Designing a nanobody against a bacterial protein adenylyltransferase

The target is a bacterial protein adenylyltransferase, an enzyme that attaches AMP to proteins. The site is mostly helical, with an adjoining loop, and mixes charged side chains with hydrophobic ones.

Target sequence: MVKYDVNDSSFDHKHGVLINKLGIKDPEELQSREKDRLVNAYKKAAEKYSENHAFSEKDVCDIHKLFLGDLYEWAGEYRTVDLSSENIRFCHAAYINNHMKDFSIELEALTPFTEDLNKEQILGRLGKIHGELIIIHPFRDGNGRFTRLLCDLLLMQANYLPMAVSEFYNTVFLKKYHEAIQEVWRAVDYSKLISLFDPLVSR

Starting nanobody, 115 residues: QVQLVESGGGLVQAGGSLRLSCAASGFTIRFGTIAWYRQAPGKEREWVAAIITIDGSTKYADSVKGRFTISRDNAKNTVYLQMNSLKPEDTAVYYCYVVLRGKYWGQGTQVTVSA

The two are predicted to dock like this:
Amino acid sequence: MVKYDVNDSSFDHKHGVLINKLGIKDPEELQSREKDRLVNAYKKAAEKYSENHAFSEKDVCDIHKLFLGDLYEWAGEYRTVDLSSENIRFCHAAYINNHMKDFSIELEALTPFTEDLNKEQILGRLGKIHGELIIIHPFRDGNGRFTRLLCDLLLMQANYLPMAVSEFYNTVFLKKYHEAIQEVWRAVDYSKLISLFDPLVSR
Amino acid sequence: QVQLVESGGGLVQAGGSLRLSCAASGFTIRFGTIAWYRQAPGKEREWVAAIITIDGSTKYADSVKGRFTISRDNAKNTVYLQMNSLKPEDTAVYYCYVVLRGKYWGQGTQVTVSA
Repeated sequence: MVKYDVNDSSFDHKHGVLINKLGIKDPEELQSREKDRLVNAYKKAAEKYSENHAFSEKDVCDIHKLFLGDLYEWAGEYRTVDLSSENIRFCHAAYINNHMKDFSIELEALTPFTEDLNKEQILGRLGKIHGELIIIHPFRDGNGRFTRLLCDLLLMQANYLPMAVSEFYNTVFLKKYHEAIQEVWRAVDYSKLISLFDPLVSR
Repeated sequence: QVQLVESGGGLVQAGGSLRLSCAASGFTIRFGTIAWYRQAPGKEREWVAAIITIDGSTKYADSVKGRFTISRDNAKNTVYLQMNSLKPEDTAVYYCYVVLRGKYWGQGTQVTVSA
């Protein structure tokens, strides 16, 4: 099933896959390649960004391209179509540039995560960065995974472990996660998201 | 509707102190990053200080470090700039600024430091 309510030329409806540079038409094969690219992106990003790096809008685009650039022509570039999922209408495509510019001011102020930040401070910053990126949803696909990659880089800057990916396959957790993201969208309130991340953030 | 209202400006002699207030409405400051900027006549607006209100972390321009303190009161939805050891060079209109799914400025408050 398609992830988003959208009808554009980047999706091959006959084969149920995003049109990609490798001509892959099997959904399972494409998913396997995306998994491999994500693992590689973690390694490459950890090498590229120092523990003292303050993250910018350009870095956001570069990380997404590092993840999906070998697979998709649109990787690292903001989408030009509107997207929605799970009763959330993401940022209208016409406004993504302005919203990402505004987000980047905060991103640069909130990063790097340093070892002198306590867990409550880490969770506050993490919830805000994660929640805003998910609501903006700047790319055609890969927004969840690239956002978690960025958040894990920030956690590692402060000498924390990456968050447990397995929880994002847990249906109870996912339901709470979607409710938390709806509060970010509707009310600009990160409290539910922070509470959900608290048991996942450790040294 | 997001609004920021500055107050507390005025005339003070060099070496004196003032406390500026930025009262926010239409959002809770807890989740914002709020900054003070200033603009002297004929000069570009310059950043002075910021508070990341979600965690209370503060940052200052080198020109004001040790003299100015930014703080907050979440219950009053207000951010403060305590300005000590004021110099004539601190004379400017002071603006409160927030980025929260948009960019919002206050109207400004005049600070004048006489020799």

Every structure and binding effect described here is a computational prediction, not a measurement. Numbering runs sequentially along each chain and follows no antibody scheme. All mutations are in the binder, and each variant is built on and compared with the current lead, initially the starting nanobody.

Problem. In CDR3, the backbone of binder G102 hydrogen-bonds to target D102. Where does G102Y stand against the current lead in predicted binding?

Solution. Behind it. The tyrosine contacts target H99, but the hydrogen bond disappears, as do contacts from binder V99 and K103. A large ring probably disturbs how the loop sits.

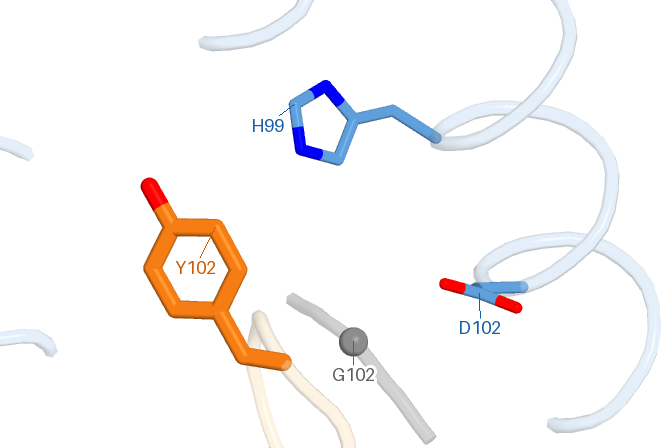
G102Y near target H99 and D102, with the old side chain gray, the new one orange and target residues blue, as in all close-ups. Here and below, any dashes link polar atoms that lie close in one sampled model; the text follows the consensus of the predictions, so the two can differ.

Problem. Binder S57, in CDR2, hydrogen-bonds to target R125. How does S57V fare in the predictions?

Solution. It fares worse. Valine only grazes R125, and the missing hydroxyl is the likely cause.

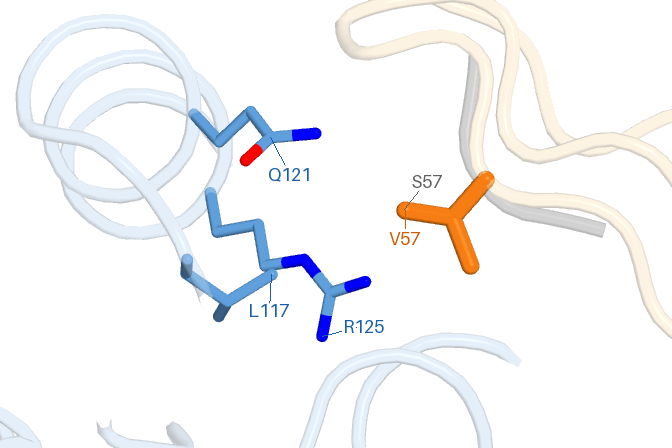
S57V near target L117, Q121 and R125.

Problem. Besides the hydrogen bond from binder S57, consider K103 in CDR3, which forms a salt bridge with target D102. Is S57T+K103Q tolerated without loss of predicted affinity?

Solution. Yes, and predicted affinity even improves, so both mutations enter the lead. Threonine keeps a hydroxyl and the bond to target R125. Glutamine hydrogen-bonds to target D102 and lies against I105. Either mutation could account for the gain.

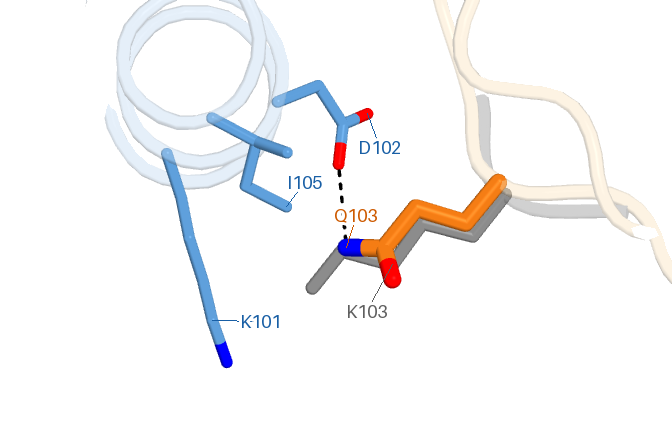
K103Q near target K101, D102 and I105.

Problem. Binder D55, in CDR2, rests against target Q121 and forms a salt bridge with R125. Should we expect D55T to boost binding?

Solution. No, expect a steep decline. The variant cannot be placed reliably on the target. Threonine is uncharged, which suggests that the salt bridge is an anchor.

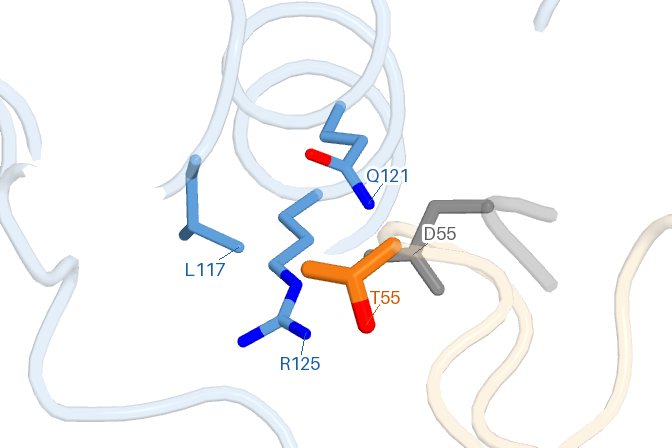
D55T, laid onto the earlier pose, near target L117, Q121 and R125.

Problem. In CDR1, binder F31 contacts target D189 and Y190 and bonds through its backbone to K128, while G32 brushes target E106 and K128. Is F31W+G32K a predicted gain, a loss or neutral?

Solution. A loss. Tryptophan keeps the backbone bond and Y190 but trades D189 for I194. Lysine hardly reaches target K128 or V188, and contacts shift elsewhere too. A larger ring or a positive charge near K128 could be responsible.

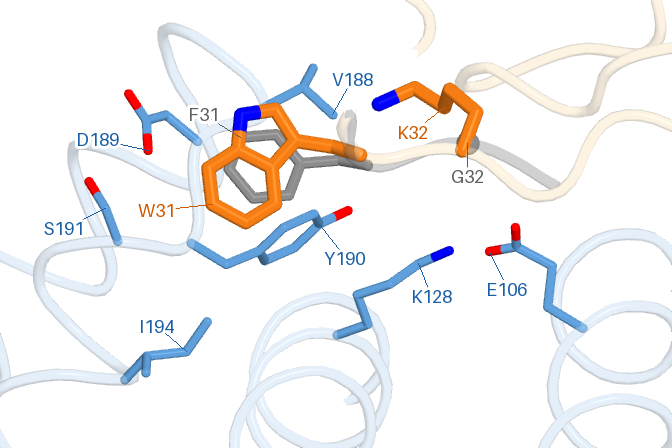
F31W+G32K near target E106, K128, Y190 and I194.

Problem. Binder I54, in CDR2, sits against target G124, and binder G102 makes its backbone bond to target D102. Is I54E+G102L predicted to strengthen or weaken binding?

Solution. It is predicted to weaken binding greatly, and no dependable complex emerges. A charge replacing a hydrophobic contact and added bulk in CDR3 are both plausible causes.

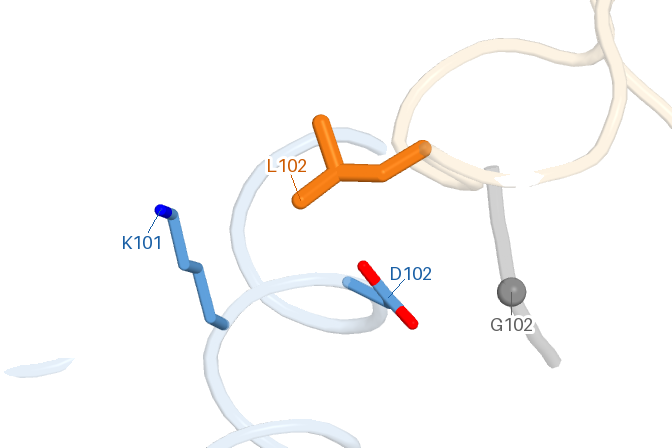
G102L, laid onto the earlier pose, near target K101 and D102.

Problem. Binder I54 covers target G124, and L100 in CDR3 leans on target V188. Where does I54T+L100F stand in predicted binding?

Solution. Far behind the current lead, with its placement uncertain. Threonine offers less hydrophobic surface and phenylalanine needs more room, but their effects cannot be separated.

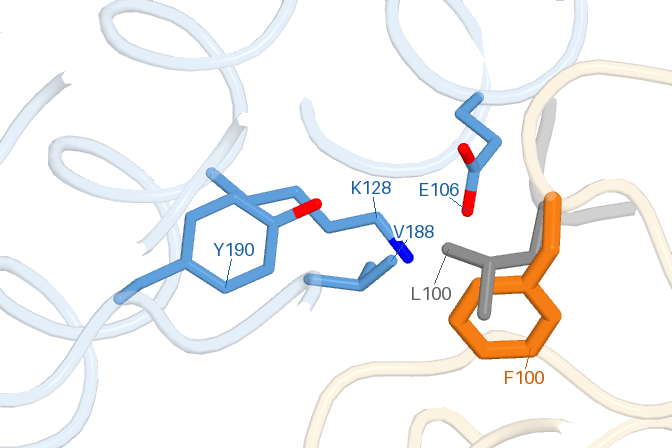
L100F near target E106, K128, V188 and Y190.

Problem. Binder R101, in CDR3, forms a salt bridge with target E132, contacts I135 and V188, and hydrogen-bonds to the backbone of V184 and W185. How does R101I fare in the predictions?

Solution. Much worse, with no trustworthy binding arrangement. Isoleucine lacks arginine's reach, charge and side-chain hydrogen-bond donors, so it presumably gives up that whole polar network.

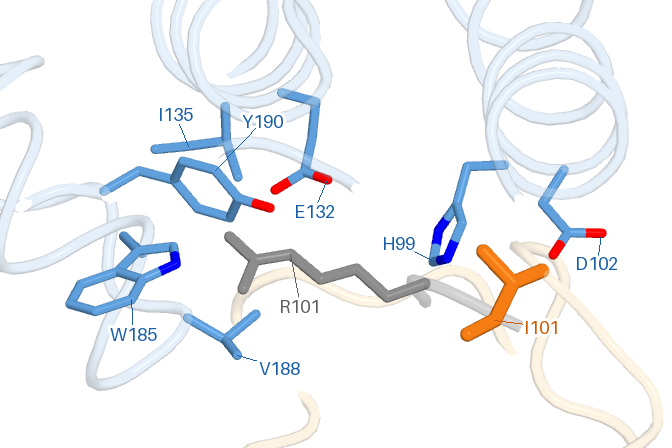
R101I, laid onto the earlier pose, near target E132, I135, W185 and V188.

Problem. Binder T33, in CDR1, hydrogen-bonds to target E106. Is T33I tolerated without loss of predicted affinity?

Solution. Yes, predicted affinity rises, and this becomes the current lead. Isoleucine nestles against target E106 and L110, and binder D55 adds a backbone hydrogen bond to target Q121, although some CDR3 contacts lapse. Hydrophobic contact here seems worth more than the old hydrogen bond.

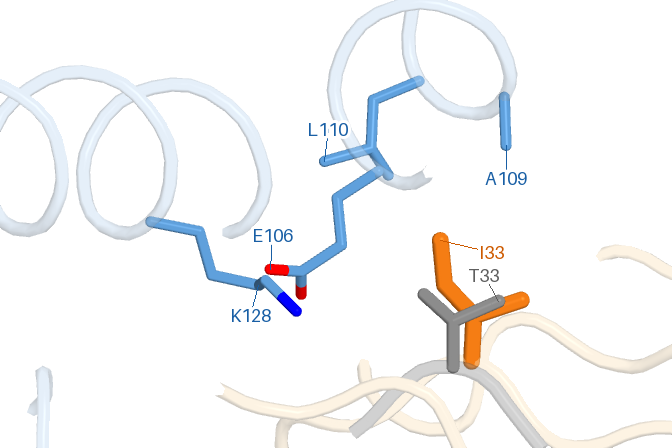
T33I near target E106, A109, L110 and K128.

Problem. Binder L100 rests on target V188. Should we expect L100V to boost binding?

Solution. No, expect essentially no change, and the lead stays. The shorter valine scarcely meets V188, while binder V99 and G102 regain contact with target D102. Either the leucine contact matters little or these shifts offset its loss.

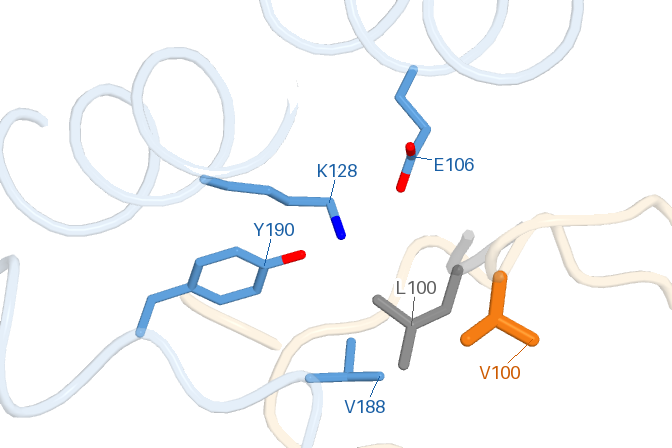
L100V near target E106, K128, V188 and Y190.

Problem. Binder I33 contacts target E106 and L110, while binder Q103 hydrogen-bonds to target D102 and touches I105. Is I33T+Q103E a predicted gain, a loss or neutral?

Solution. A large loss. Threonine makes only faint contact, and glutamate puts a negative charge beside target D102. Undoing an earlier gain and adding repulsion probably both contribute.

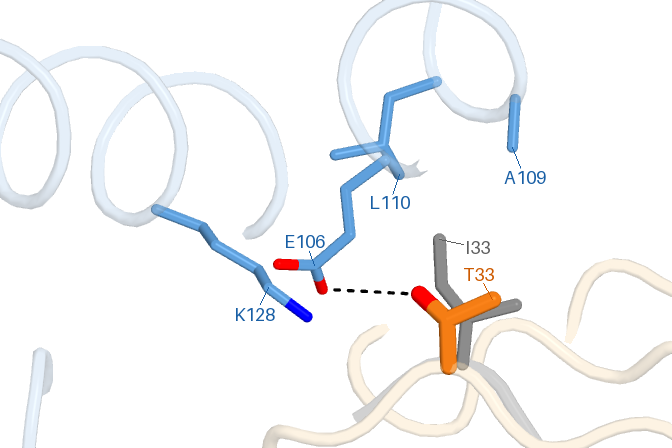
I33T near target E106, A109, L110 and K128.

Problem. Binder Q103 engages both D102 and I105 on the target. Is Q103Y predicted to strengthen or weaken binding?

Solution. It is predicted to weaken binding sharply. Tyrosine lies against D102 but loses the hydrogen bond and the I105 contact. The position appears to suit a slender, flexible hydrogen-bond donor.

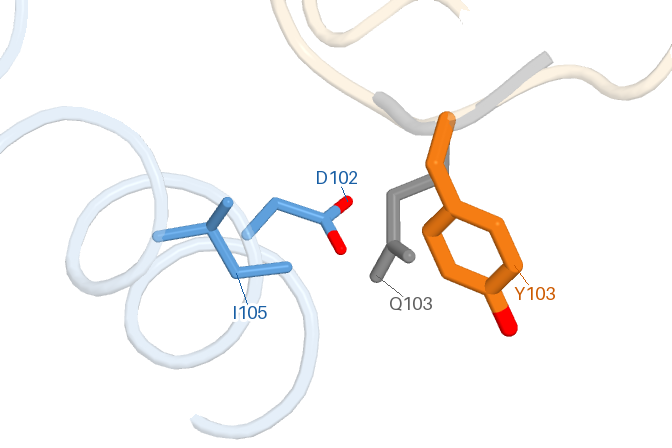
Q103Y near target D102 and I105.

Problem. Binder F31 meets target K128, D189 and Y190, and binder I54 meets target G124. Where does F31H+I54T stand in predicted binding?

Solution. Far behind the current lead. Histidine keeps K128 and Y190, loses D189 and hydrogen-bonds to the backbone of target V188. Threonine finds no lasting contact, and binder R30 loses its bond to target S191. Both variants containing I54T do badly, which casts suspicion on it without isolating it.

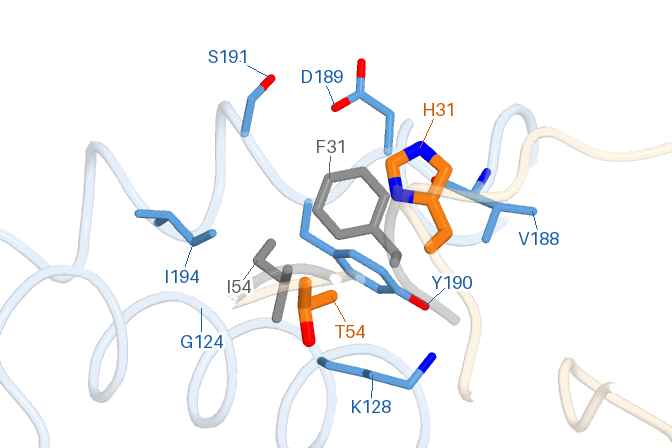
F31H+I54T near target G124, K128, V188 and Y190.

Problem. Binder I54 lies over target G124, where the lack of a side chain exposes the helix. How does I54R fare in the predictions?

Solution. Far worse, and the modelled complex is unreliable. Arginine is long and would bring positive charge near target R125. Together with the glutamate and threonine variants, this suggests a need for a compact hydrophobic side chain.

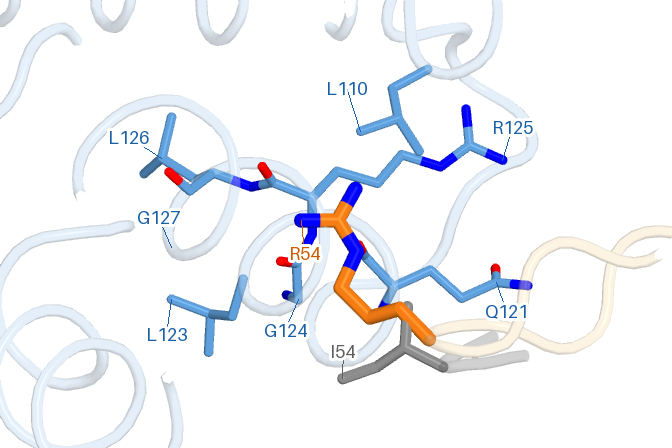
I54R, laid onto the earlier pose, near target Q121, G124 and R125.

Problem. Binder I52, in CDR2, presses against target L110. Is I52P tolerated without loss of predicted affinity?

Solution. No, much predicted affinity is lost, and no convincing placement is found. Proline may both shorten the reach to L110 and distort the loop's backbone.

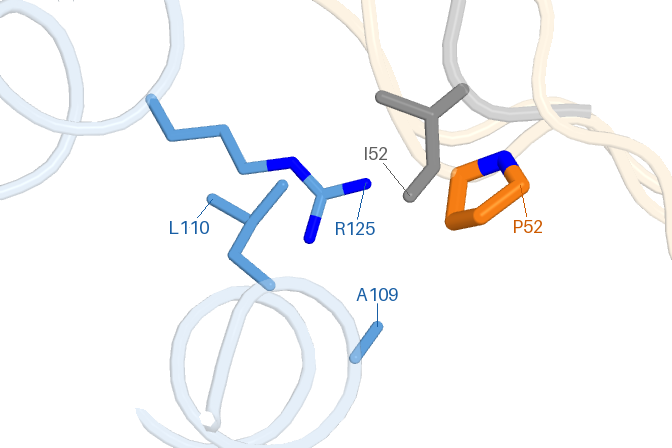
I52P, laid onto the earlier pose, near target A109, L110 and R125.

Problem. Take the same contact between binder I52 and target L110. Should we expect I52W to boost binding?

Solution. No, expect a large decline. Tryptophan touches target A109 and L110 and even hydrogen-bonds to the A109 backbone. These contacts do not explain the result, though the ring may be too bulky to fit comfortably.

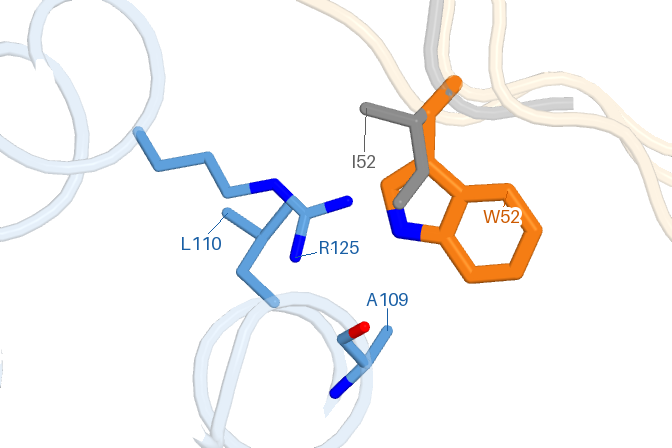
I52W near target A109, L110 and R125.

Problem. Binder G32 only skims target K128, and binder L100 contacts target V188. Is G32Q+L100V a predicted gain, a loss or neutral?

Solution. A gain, and both mutations are kept. Glutamine hydrogen-bonds to K128, while valine hardly reaches V188. Binder K59 adds a bond to the backbone of target A109, and binder V99 regains target D102. Because L100V alone is neutral on the same lead, G32Q probably supplies the benefit, offering the lysine an uncharged hydrogen-bond acceptor.

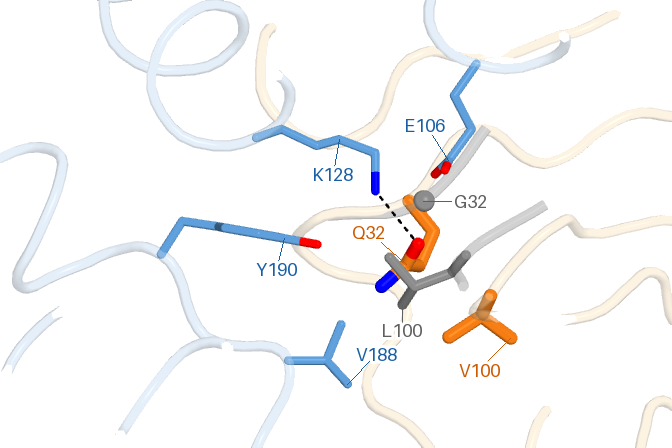
G32Q+L100V near target E106, K128, V188 and Y190.

The best design overall carries G32Q+T33I+S57T+L100V+K103Q. It is predicted to bind far better than the starting nanobody, and its interface is modelled with confidence.

Final sequence: QVQLVESGGGLVQAGGSLRLSCAASGFTIRFQIIAWYRQAPGKEREWVAAIITIDGTTKYADSVKGRFTISRDNAKNTVYLQMNSLKPEDTAVYYCYVVVRGQYWGQGTQVTVSA

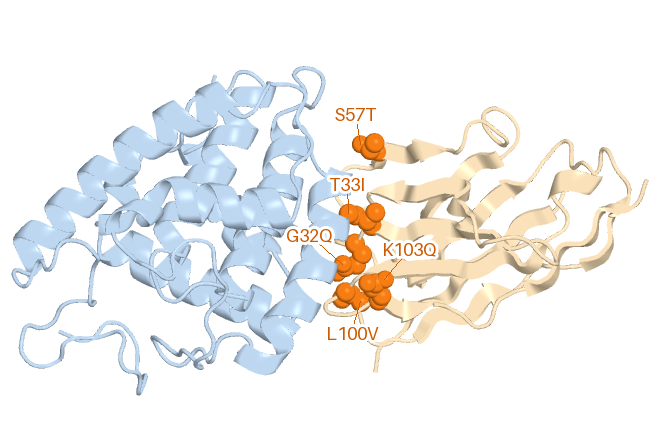
The final complex, with the target pale blue, the binder pale orange and side chains that differ from the start as orange spheres.

What does this target want from a binder? The predictions favor two charged anchors: binder R101 reaching target E132 and the V184 and W185 backbone, and binder D55 pairing with target R125. They favor isoleucine at binder positions 33 and 52 against target L110, and at 54 over target G124. Binder F31 against target Y190 and V99 against target I105 complete the hydrophobic contacts, though neither is tested alone.

Among polar groups, the predictions favor a hydroxyl at binder 57 for target R125, glutamine at 32 for target K128, and a flexible donor such as glutamine at 103 for target D102. Binder 102 is best left as glycine, while 100 accepts leucine or valine. They argue against removing either anchor, proline or tryptophan at 52, polar or charged side chains at 54, large rings at 102 or 103, and probably a negative charge facing target D102.